# Designing an antibody Fv against a Haloarcula TRAM domain protein

The target was a TRAM domain-containing protein from Haloarcula, possibly a single domain of the full protein, and the binder was an antibody Fv.

Target sequence: MLKQQQRSCERASVVVSPMDDDGRMELRDVEADETYEVVDYIDSELATKLRSLSAGEAVNLELLSGSESGVFGAVRIESSGPSARFQ

Starting design: VH: DVQLQESGPSLVKPSQTLSLTCSVTGDSDTGGMYSWIRKFPGNRLEYMGYVSLFGFVFYNPSLKSRISITRDTSKNQYYLDLNSVTTEDTATYYCANQFRLYWGQGTLVTVSA VL: DIVLTQSPATLSVTPGNSVSLSCRASQSVDDYLHWYQQKSHESPRLLIKYATTLESGIPSRFSGSGSGTDFTLSINSVETEDFGMYFCQQQYGSLLTFGGGTKLEIK

A model of the two together, with the target as the first chain:
């Protein structure tokens, strides 16, 4: 039931505000040019990986929508995203 | 300021289910990984698991089939159910926030016939 | 499981002297190592987060150092209120683990 309404989506993103002491971080979806927040994480290991990111770093995230627009839970880091910008 | 308060029975009989509530006050926008930790007689601490704001869970493998951690966002409460308890489950039970690293006051639960 | 080994198990000190408490992890936890103080009948109190960051409201006589596998909590000029148990905790993996503790007691 609940899973039918919590669709996952993938967003190629750049960190705007790194994870703070409350576990919140802010990213920009580079394709939609929209800022969104991540406030939850599928597990502690993912939270650890995302905490290491600084502003301006790219990451491709699989996300689940929360009850509020623009607020998400992170499920995984996807291997093919903006971080591979063909430098 | 955020405060966490554990509540529930202080005495549970063997084979019953231990049910505890963690009430969170003082409002927080935190990523919602709230965990349960217990301290046995003799000061050994054991991490039991967490539930997140979106309902993601992790359980300590040593407790796997006996434990359930759930939440009610409308009440800002987090719940621990531990099935089929024995006297070895006697401990002080704490809830904690895994990002802010705040612990509740703790509640002693004794499992005794 | 990531095992945290704390030493010594008990540390006797005269107030005014300085001490160091050790926590060693069985594998790297990067900087995901926290230190707590717990006095009798109280909940754990966070002292140091992420190996070296002093928690707000904690006296500056407390400091943390280390990364990876070897971590130290230092207390300069121990005060009588500092006696009690000290635990390290790692948050690198999903299964959080704790050290066995060091009891700091008056000499």
């Amino acid at each position: 039931m609940l899973k039918q309404q919590q669709r996952s989506c993938e967003r190629a993103s750049v960190v705007v505000s790194p994870m703070d002491d409350d576990g919140r971080m802010e990213l920009r979806d580079v394709e939609a040019d929209e800022t969104y927040e991540v406030v939850d994480y599928i597990d502690s290991e993912l939270a650890t990986k995302l905490r290491s990111l600084s502003a301006g770093e790219a990451v491709n995230l699989e996300l689940l929508s929360g009850s509020e627009s623009g607020v998400f839970g992170a499920v995984r880091i996807e291997s093919s995203g903006p971080s591979a910008r063909f430098q | 300021d955020v405060q966490l308060q554990e509540s529930g029975p202080s005495l549970v009989k063997p084979s019953q289910t231990l049910s505890l509530t963690c009430s969170v006050t003082g409002d927080s926008d935190t990523g919602g990984m709230y965990s349960w930790i217990r301290k046995f007689p003799g000061n050994r601490l054991e991490y039991m698991g967490y539930v997140s704001l979106f309902g993601f869970v992790f359980y300590n493998p040593s407790l796997k089939s006996r434990i359930s951690i759930t939440r009610d966002t409308s009440k800002n409460q987090y719940y621990l159910d531990l099935n089929s308890v024995t006297t070895e489950d006697t401990a002080t039970y704490y809830c904690a926030n895994q990002f802010r690293l705040y612990w509740g006051q703790g509640t002693l639960v004794t499992v005794s016939a | 499981d990531i095992v945290l080994t704390q030493s010594p198990a008990t540390l006797s000190v005269t107030p005014g002297n300085s001490v160091s408490l050790s926590c060693r992890a069985s594998q790297s936890v990067d900087d995901y190592l926290h230190w707590y103080q717990q006095k009798s009948h109280e909940s754990p109190r966070l002292l140091i987060k992420y190996a070296t960051t002093l928690e707000s409201g904690i006296p500056s006589r407390f400091s943390g150092s280390g990364s990876g596998t070897d971590f130290t909590l230092s207390i300069n000029s121990v005060e009588t209120e500092d006696f009690g148990m000290y635990f390290c905790q790692q948050q690198y993996g999903s299964l959080l683990t704790f050290g066995g503790g060091t009891k700091l007691e008056i000499k």

The target site centred on an acidic loop, V39 to D43, and the following helix, which carried S44, E45, T48 and R51. It also included a loop bearing D21 and D22, the adjoining R24, and a largely nonpolar patch formed by L64, G66, F72 and G73.

Binder residues are marked VH or VL, and unmarked residues belong to the target. Numbering is sequential along each chain and follows no antibody scheme. All structures and outcomes were predicted by a model, and none was checked by experiment.

## 1. VH D29->G + VH F54->R

With VH D29->G + VH F54->R, predicted binding became far worse than in the starting design. VH D29 had formed a salt bridge with R24, while the VH F54 ring had rested against V39, D40, S65, G66, F72 and G73. The variant had no reliable pose, and either loss could have been responsible.

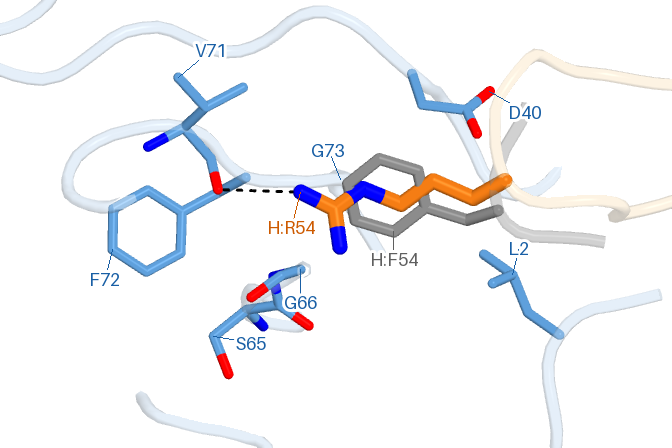
VH F54->R near target D40, G66 and F72, with the old side chain gray, the new one orange and target residues blue. Only one of the repeated predictions is pictured each time, with dashes for its possible hydrogen bonds; the text follows the consensus of the predictions, so the two can differ.

## 2. VH G31->S + VH F54->R

For VH G31->S + VH F54->R, the prediction was greatly weakened binding. VH G31 had only grazed D22 and V39. The model could not place this variant confidently either, although VH D29 was retained, which cast suspicion on the shared arginine.

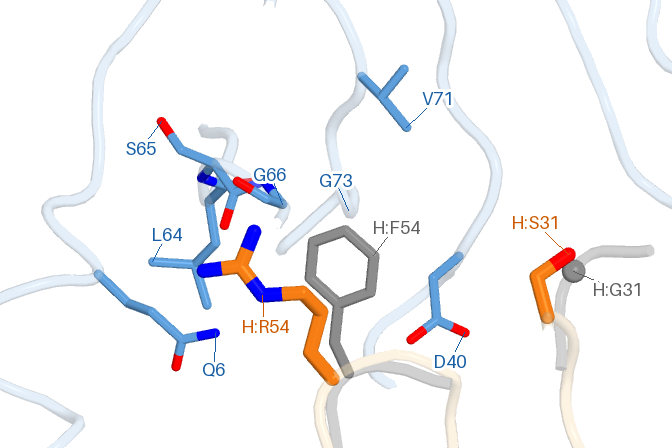
VH G31->S + VH F54->R laid onto the earlier pose, with target D40, L64 and G66.

## 3. VH F54->R

Predicted binding after VH F54->R alone was far weaker, again without a dependable pose. This mutation was therefore enough to cause a large loss. The glycine-rich patch probably suited a flat aromatic ring better than a flexible, charged side chain, even with acidic D40 nearby.

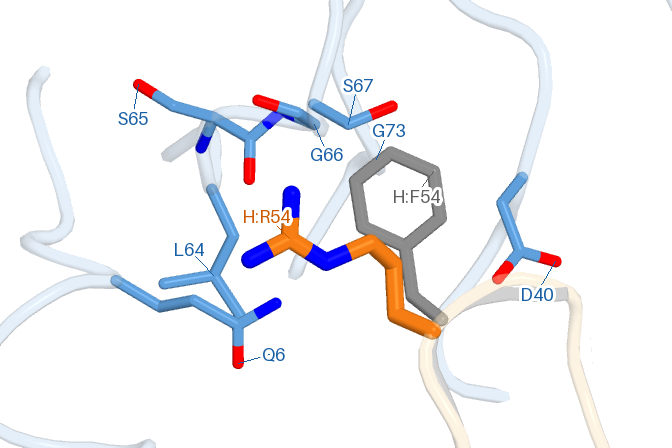
VH F54->R laid onto the earlier pose, with target D40, S65, G66 and G73.

## 4. VH R100->K + VL Y50->N

Introducing VH R100->K + VL Y50->N gave a decline in predicted binding. The lysine kept the salt bridge to D22, but its packing shifted from D22 to D21. The asparagine hydrogen-bonded to R51, where the tyrosine had packed, and VL Y32 lost its hydrogen bonds to R51 and the T48 backbone. Neither mutation could be blamed individually.

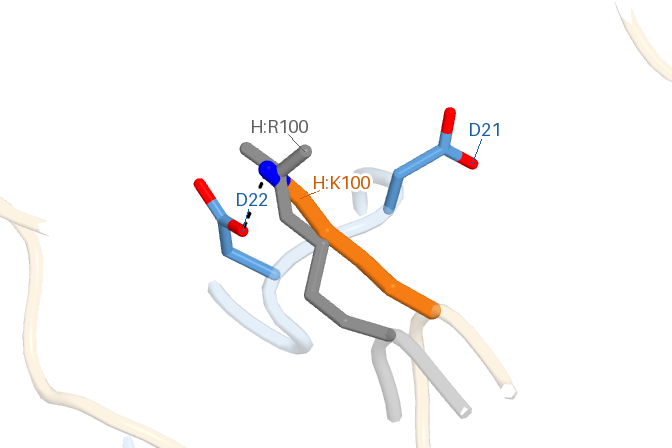
VH R100->K beside target D21 and D22.

## 5. VH L53->I + VL Y92->F

When it came to VH L53->I + VL Y92->F, predicted binding stayed about where it was. The isoleucine preserved the backbone hydrogen bond to D40 and added packing against V39 and D40. VL residue 92 only brushed E45 and T48, with or without its hydroxyl. These conservative changes appeared tolerable but were not kept.

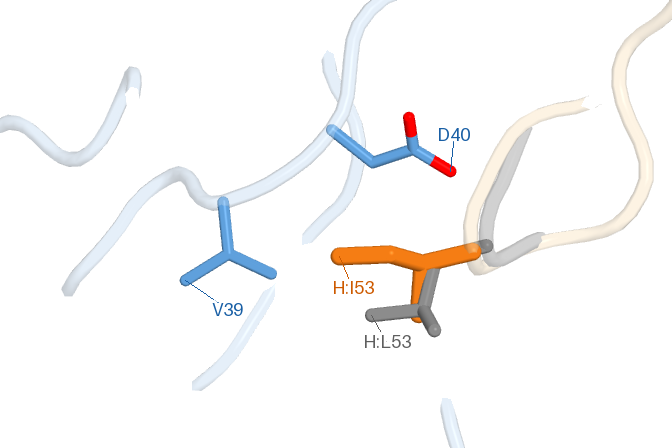
VH L53->I beside target V39 and D40.

## 6. VH S52->R

The mutation VH S52->R was predicted to weaken binding severely. The serine had hydrogen-bonded to D40, and the variant had no trustworthy pose. Arginine might seem a natural partner for aspartate, but it probably could not fit where a short hydroxyl side chain already reached the target.

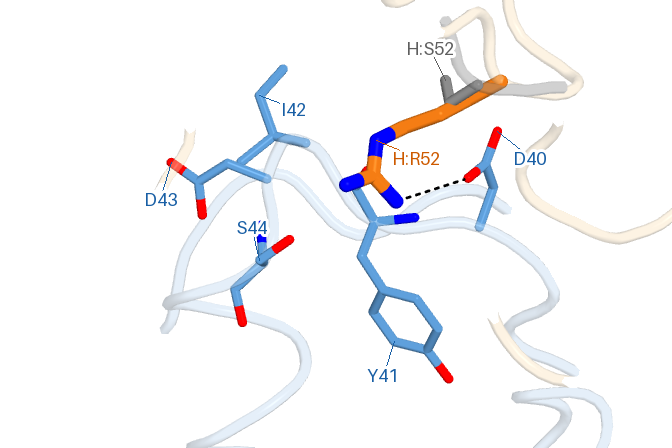
VH S52->R beside target residues D40 to S44.

## 7. VH L53->N + VH F99->Y

Modelled binding after VH L53->N + VH F99->Y was weaker, and the pose was uncertain. The backbone of VH L53 had bonded to D40, while VH F99 had nestled among M19, D22, G23, Y41 and A47. Both mutations added polar groups that may have been costly to bury, but their effects were not separated.

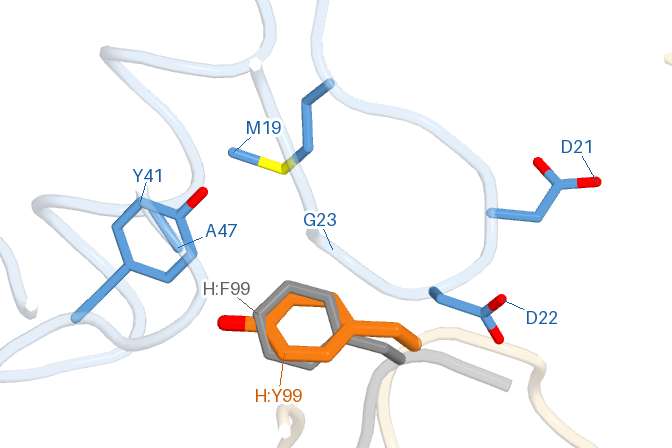
VH F99->Y among target M19, D22, G23, Y41 and A47.

## 8. VH S52->W

Introducing VH S52->W lowered predicted binding. The serine's hydrogen bond to D40 disappeared, and the Fv adopted a different pose, with tryptophan against D40, Y41, I42, L64, G73 and A74. As with arginine, bulk seemed incompatible with the original arrangement, and the new packing apparently did not compensate.

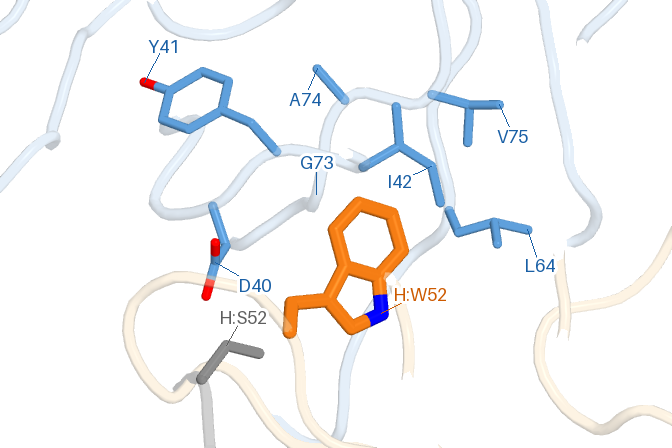
VH S52->W among target D40, Y41, I42, L64, G73 and A74.

## 9. VH S52->A + VH F99->H

With VH S52->A + VH F99->H, predicted binding got much worse, and no convincing pose emerged. Alanine removed the hydroxyl that had bonded to D40, while histidine put a smaller, more polar ring where phenylalanine had met M19, Y41 and A47. Either could have done the damage. The starting design remained the best design so far.

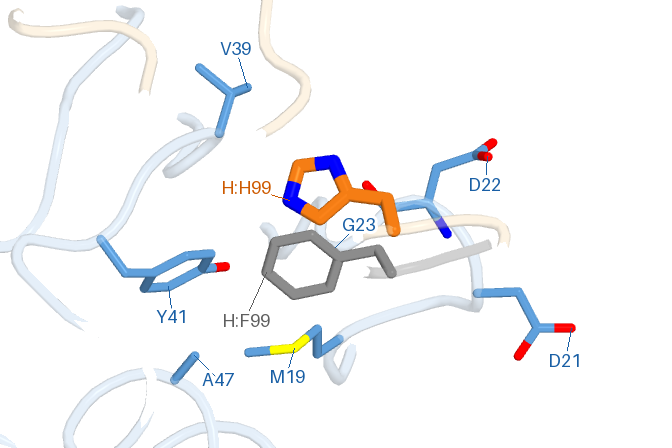
VH F99->H laid onto the earlier pose, with target M19, Y41 and A47.

## 10. VL S94->N

For VL S94->N, the prediction was improved binding. The serine in CDR-L3 had scarcely reached D43, S44 and E45. Asparagine packed against D43 and hydrogen-bonded both to it and to the backbone of S44 and E45. Its amide, which can donate and accept hydrogen bonds, seemed well matched to the start of the helix. This variant became the best design so far.

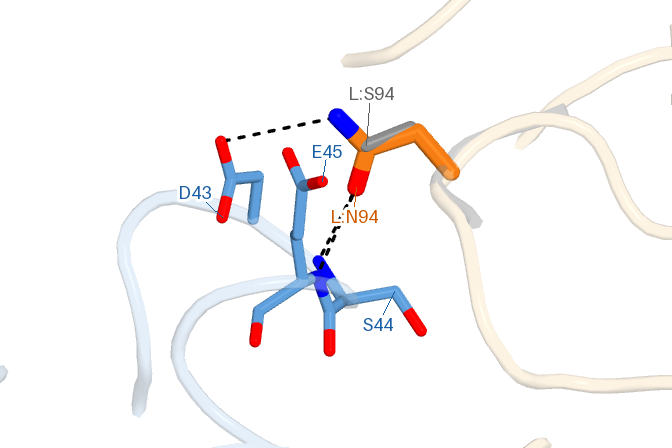
VL S94->N beside target D43, S44 and E45.

## 11. VH M33->G

Predicted binding after VH M33->G was far weaker than in the best design so far. Methionine had packed against Y41, D43 and S44. Glycine offered only a backbone hydrogen bond to D40, in an altered pose. The methionine side chain probably filled space that helped seat the Fv on the central loop.

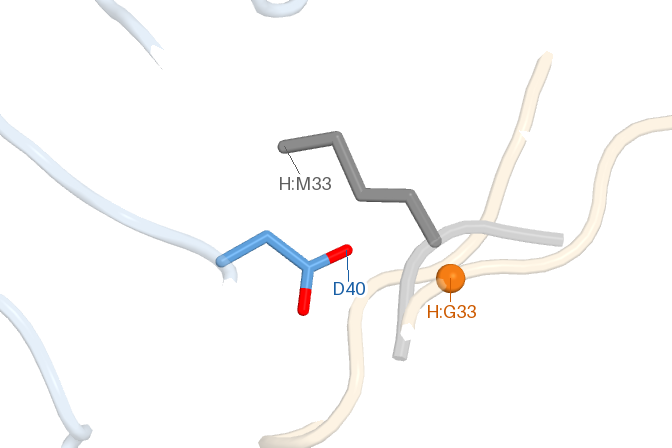
VH M33->G near target D40, with the old binder laid onto the new pose.

## 12. VL Y50->D

Introducing VL Y50->D produced no real shift in predicted binding. Aspartate exchanged the tyrosine's packing on R51 for a salt bridge, and the link between VH D29 and R24 reappeared. However, VL Y32 lost its hydrogen bond to the T48 backbone, and VL K49 lost its salt bridge to D21. Gains and losses may have cancelled, and the tyrosine was retained.

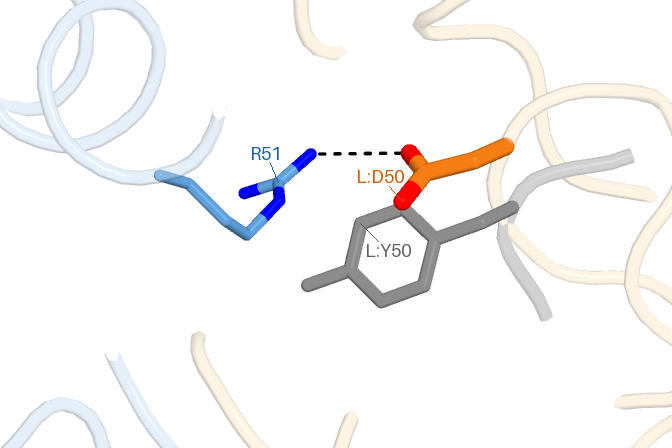
VL Y50->D beside target R51.

## 13. VL Y92->N + VL N94->Q

As for VL Y92->N + VL N94->Q, predicted binding became far worse. VL N92 still grazed T48 but no longer E45. The longer glutamine lost the hydrogen bond to D43, yet packed on D43 and E45 and kept the backbone bonds to S44 and E45. Both it and the VL G93 backbone also gained hydrogen bonds to S44. These contacts did not explain so large a drop, and neither mutation was isolated.

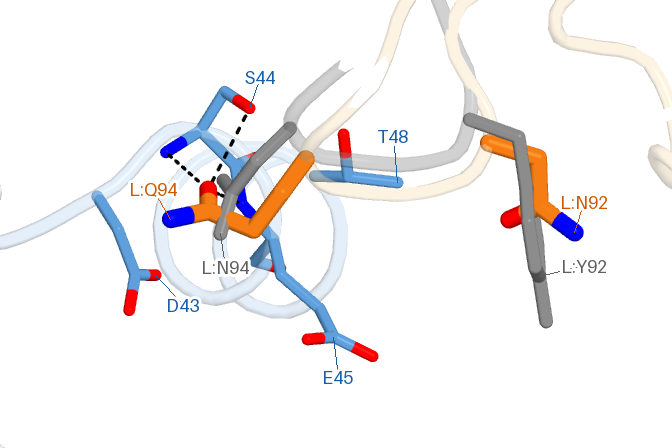
VL Y92->N + VL N94->Q beside target D43, S44, E45 and T48.

## 14. VH G31->S + VL N94->D

The pair VH G31->S + VL N94->D was predicted to weaken binding. Aspartate kept the bonds to the S44 and E45 backbone, but replaced the hydrogen bond to D43 with a close approach of like charges. VH residue 31 lost a backbone-to-backbone hydrogen bond with D22, and VH M33 lost contact with S44. Repulsion was a plausible cause, although the serine may also have contributed.

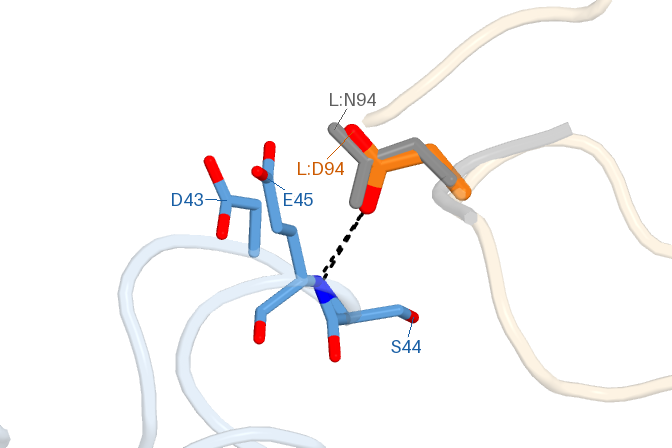
VL N94->D beside target D43, S44 and E45.

## 15. VH Y50->W

Computed binding after VH Y50->W was weaker. In the best design so far, this tyrosine packed on D43 and hydrogen-bonded to the S44 backbone. Tryptophan kept the packing but lost the bond, and VH R100 no longer packed on D21. The tyrosine hydroxyl thus appeared more useful than a larger ring.

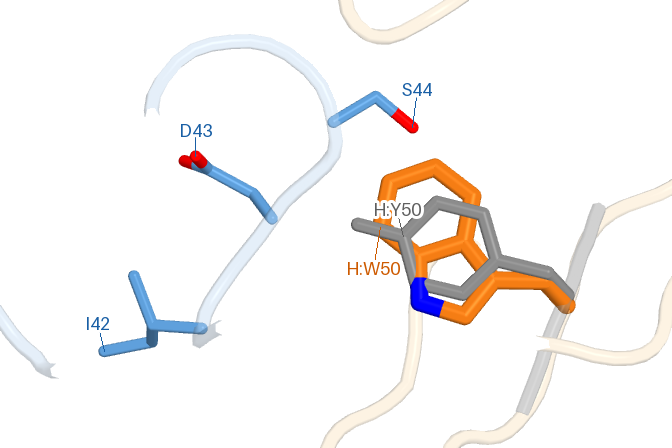
VH Y50->W beside target I42, D43 and S44.

## 16. VH T30->R + VH F54->Y

Introducing VH T30->R + VH F54->Y improved predicted binding. The threonine had made only marginal contact with D22. Arginine formed a salt bridge with it, packed on D22 and R24, and bonded to R24 through its own backbone, despite their like charges. The tyrosine kept the phenylalanine's contacts except that with S65. Both mutations were carried into the new best design so far.

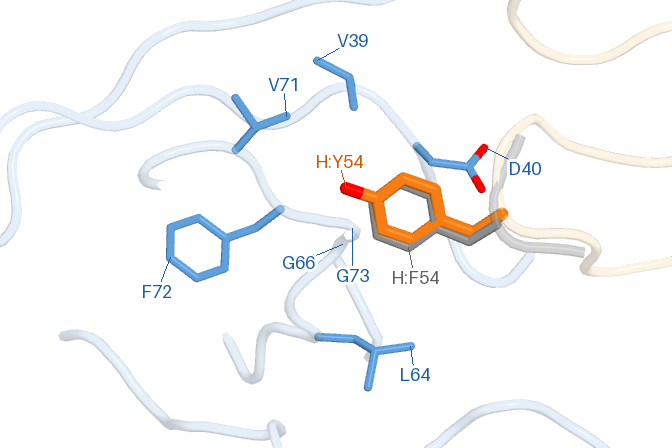
VH F54->Y among target V39, D40, G66, F72 and G73.

## 17. VH Y54->F

With the reversal VH Y54->F, predicted binding stayed about the same. Phenylalanine regained S65 and kept the other packing and the backbone bond to D40. Since either ring served, the preceding gain could be attributed mainly to VH R30, probably through its pairing with D22. The tyrosine stayed in place.

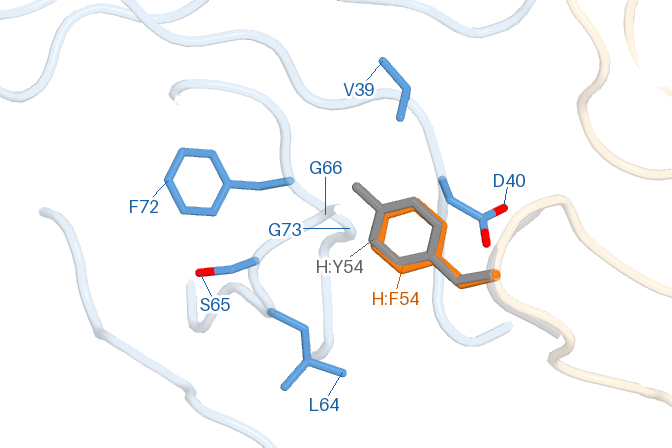
VH Y54->F among target V39, D40, S65, G66, F72 and G73.

## 18. VH D29->K + VH G31->S

For VH D29->K + VH G31->S, the prediction was much weaker binding, with no reliable pose. Neither original residue touched the target consistently in the best design so far, so lost contacts did not explain the result. Lysine may have added too much positive charge near VH R30 and target R24, or serine may have restricted CDR-H1.

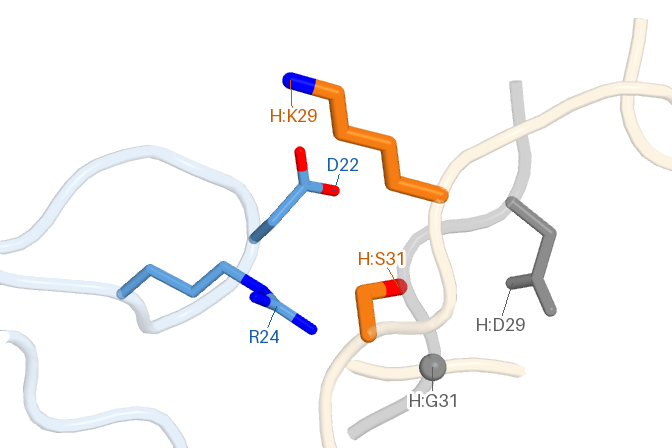
VH D29->K + VH G31->S laid onto the earlier pose, with target D22 and R24.

## The final design

The best design overall was variant 16, which carried VH T30->R + VH F54->Y + VL S94->N. It was predicted to bind far better than the starting design, and its interface was modelled with confidence.

Final design: VH: DVQLQESGPSLVKPSQTLSLTCSVTGDSDRGGMYSWIRKFPGNRLEYMGYVSLYGFVFYNPSLKSRISITRDTSKNQYYLDLNSVTTEDTATYYCANQFRLYWGQGTLVTVSA VL: DIVLTQSPATLSVTPGNSVSLSCRASQSVDDYLHWYQQKSHESPRLLIKYATTLESGIPSRFSGSGSGTDFTLSINSVETEDFGMYFCQQQYGNLLTFGGGTKLEIK

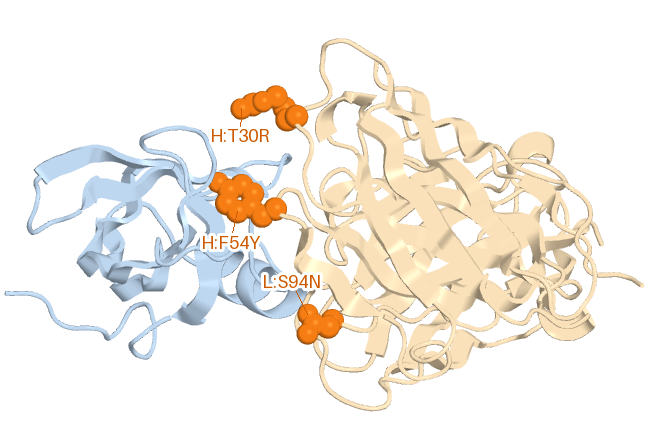
The final complex, with the target pale blue, the binder pale orange and side chains that differ from the start as orange spheres.

## What the target wanted from a binder

At the central loop, the predictions favored a small hydrogen-bonding side chain at VH 52 to meet D40, methionine packing at VH 33, and tyrosine at VH 50. The nonpolar patch called for phenylalanine or tyrosine at VH 54, with VH F56 alongside on Y41, I42 and L64. VH F99 packed against Y41 and A47, although it was never changed alone.

Both predicted gains came where a short side chain had hardly reached the target. The neutral amide of VL N94 suited D43 and the start of the helix, and VH R30 joined VH R100 in pairing with the acidic D21 and D22 loop. Near R51, VL Y32 supplied packing, while VL 50 accepted tyrosine or aspartate.

The predictions argued against bulk at VH 52, arginine at VH 54, glycine at VH 33 and tryptophan at VH 50. Less certainly, because they came only in pairs, they disfavored glutamine or aspartate at VL 94, more polar rings at VH 99, and changes to VH D29 or VH G31. On this acidic site, added positive charge appeared to help only where there was room for it.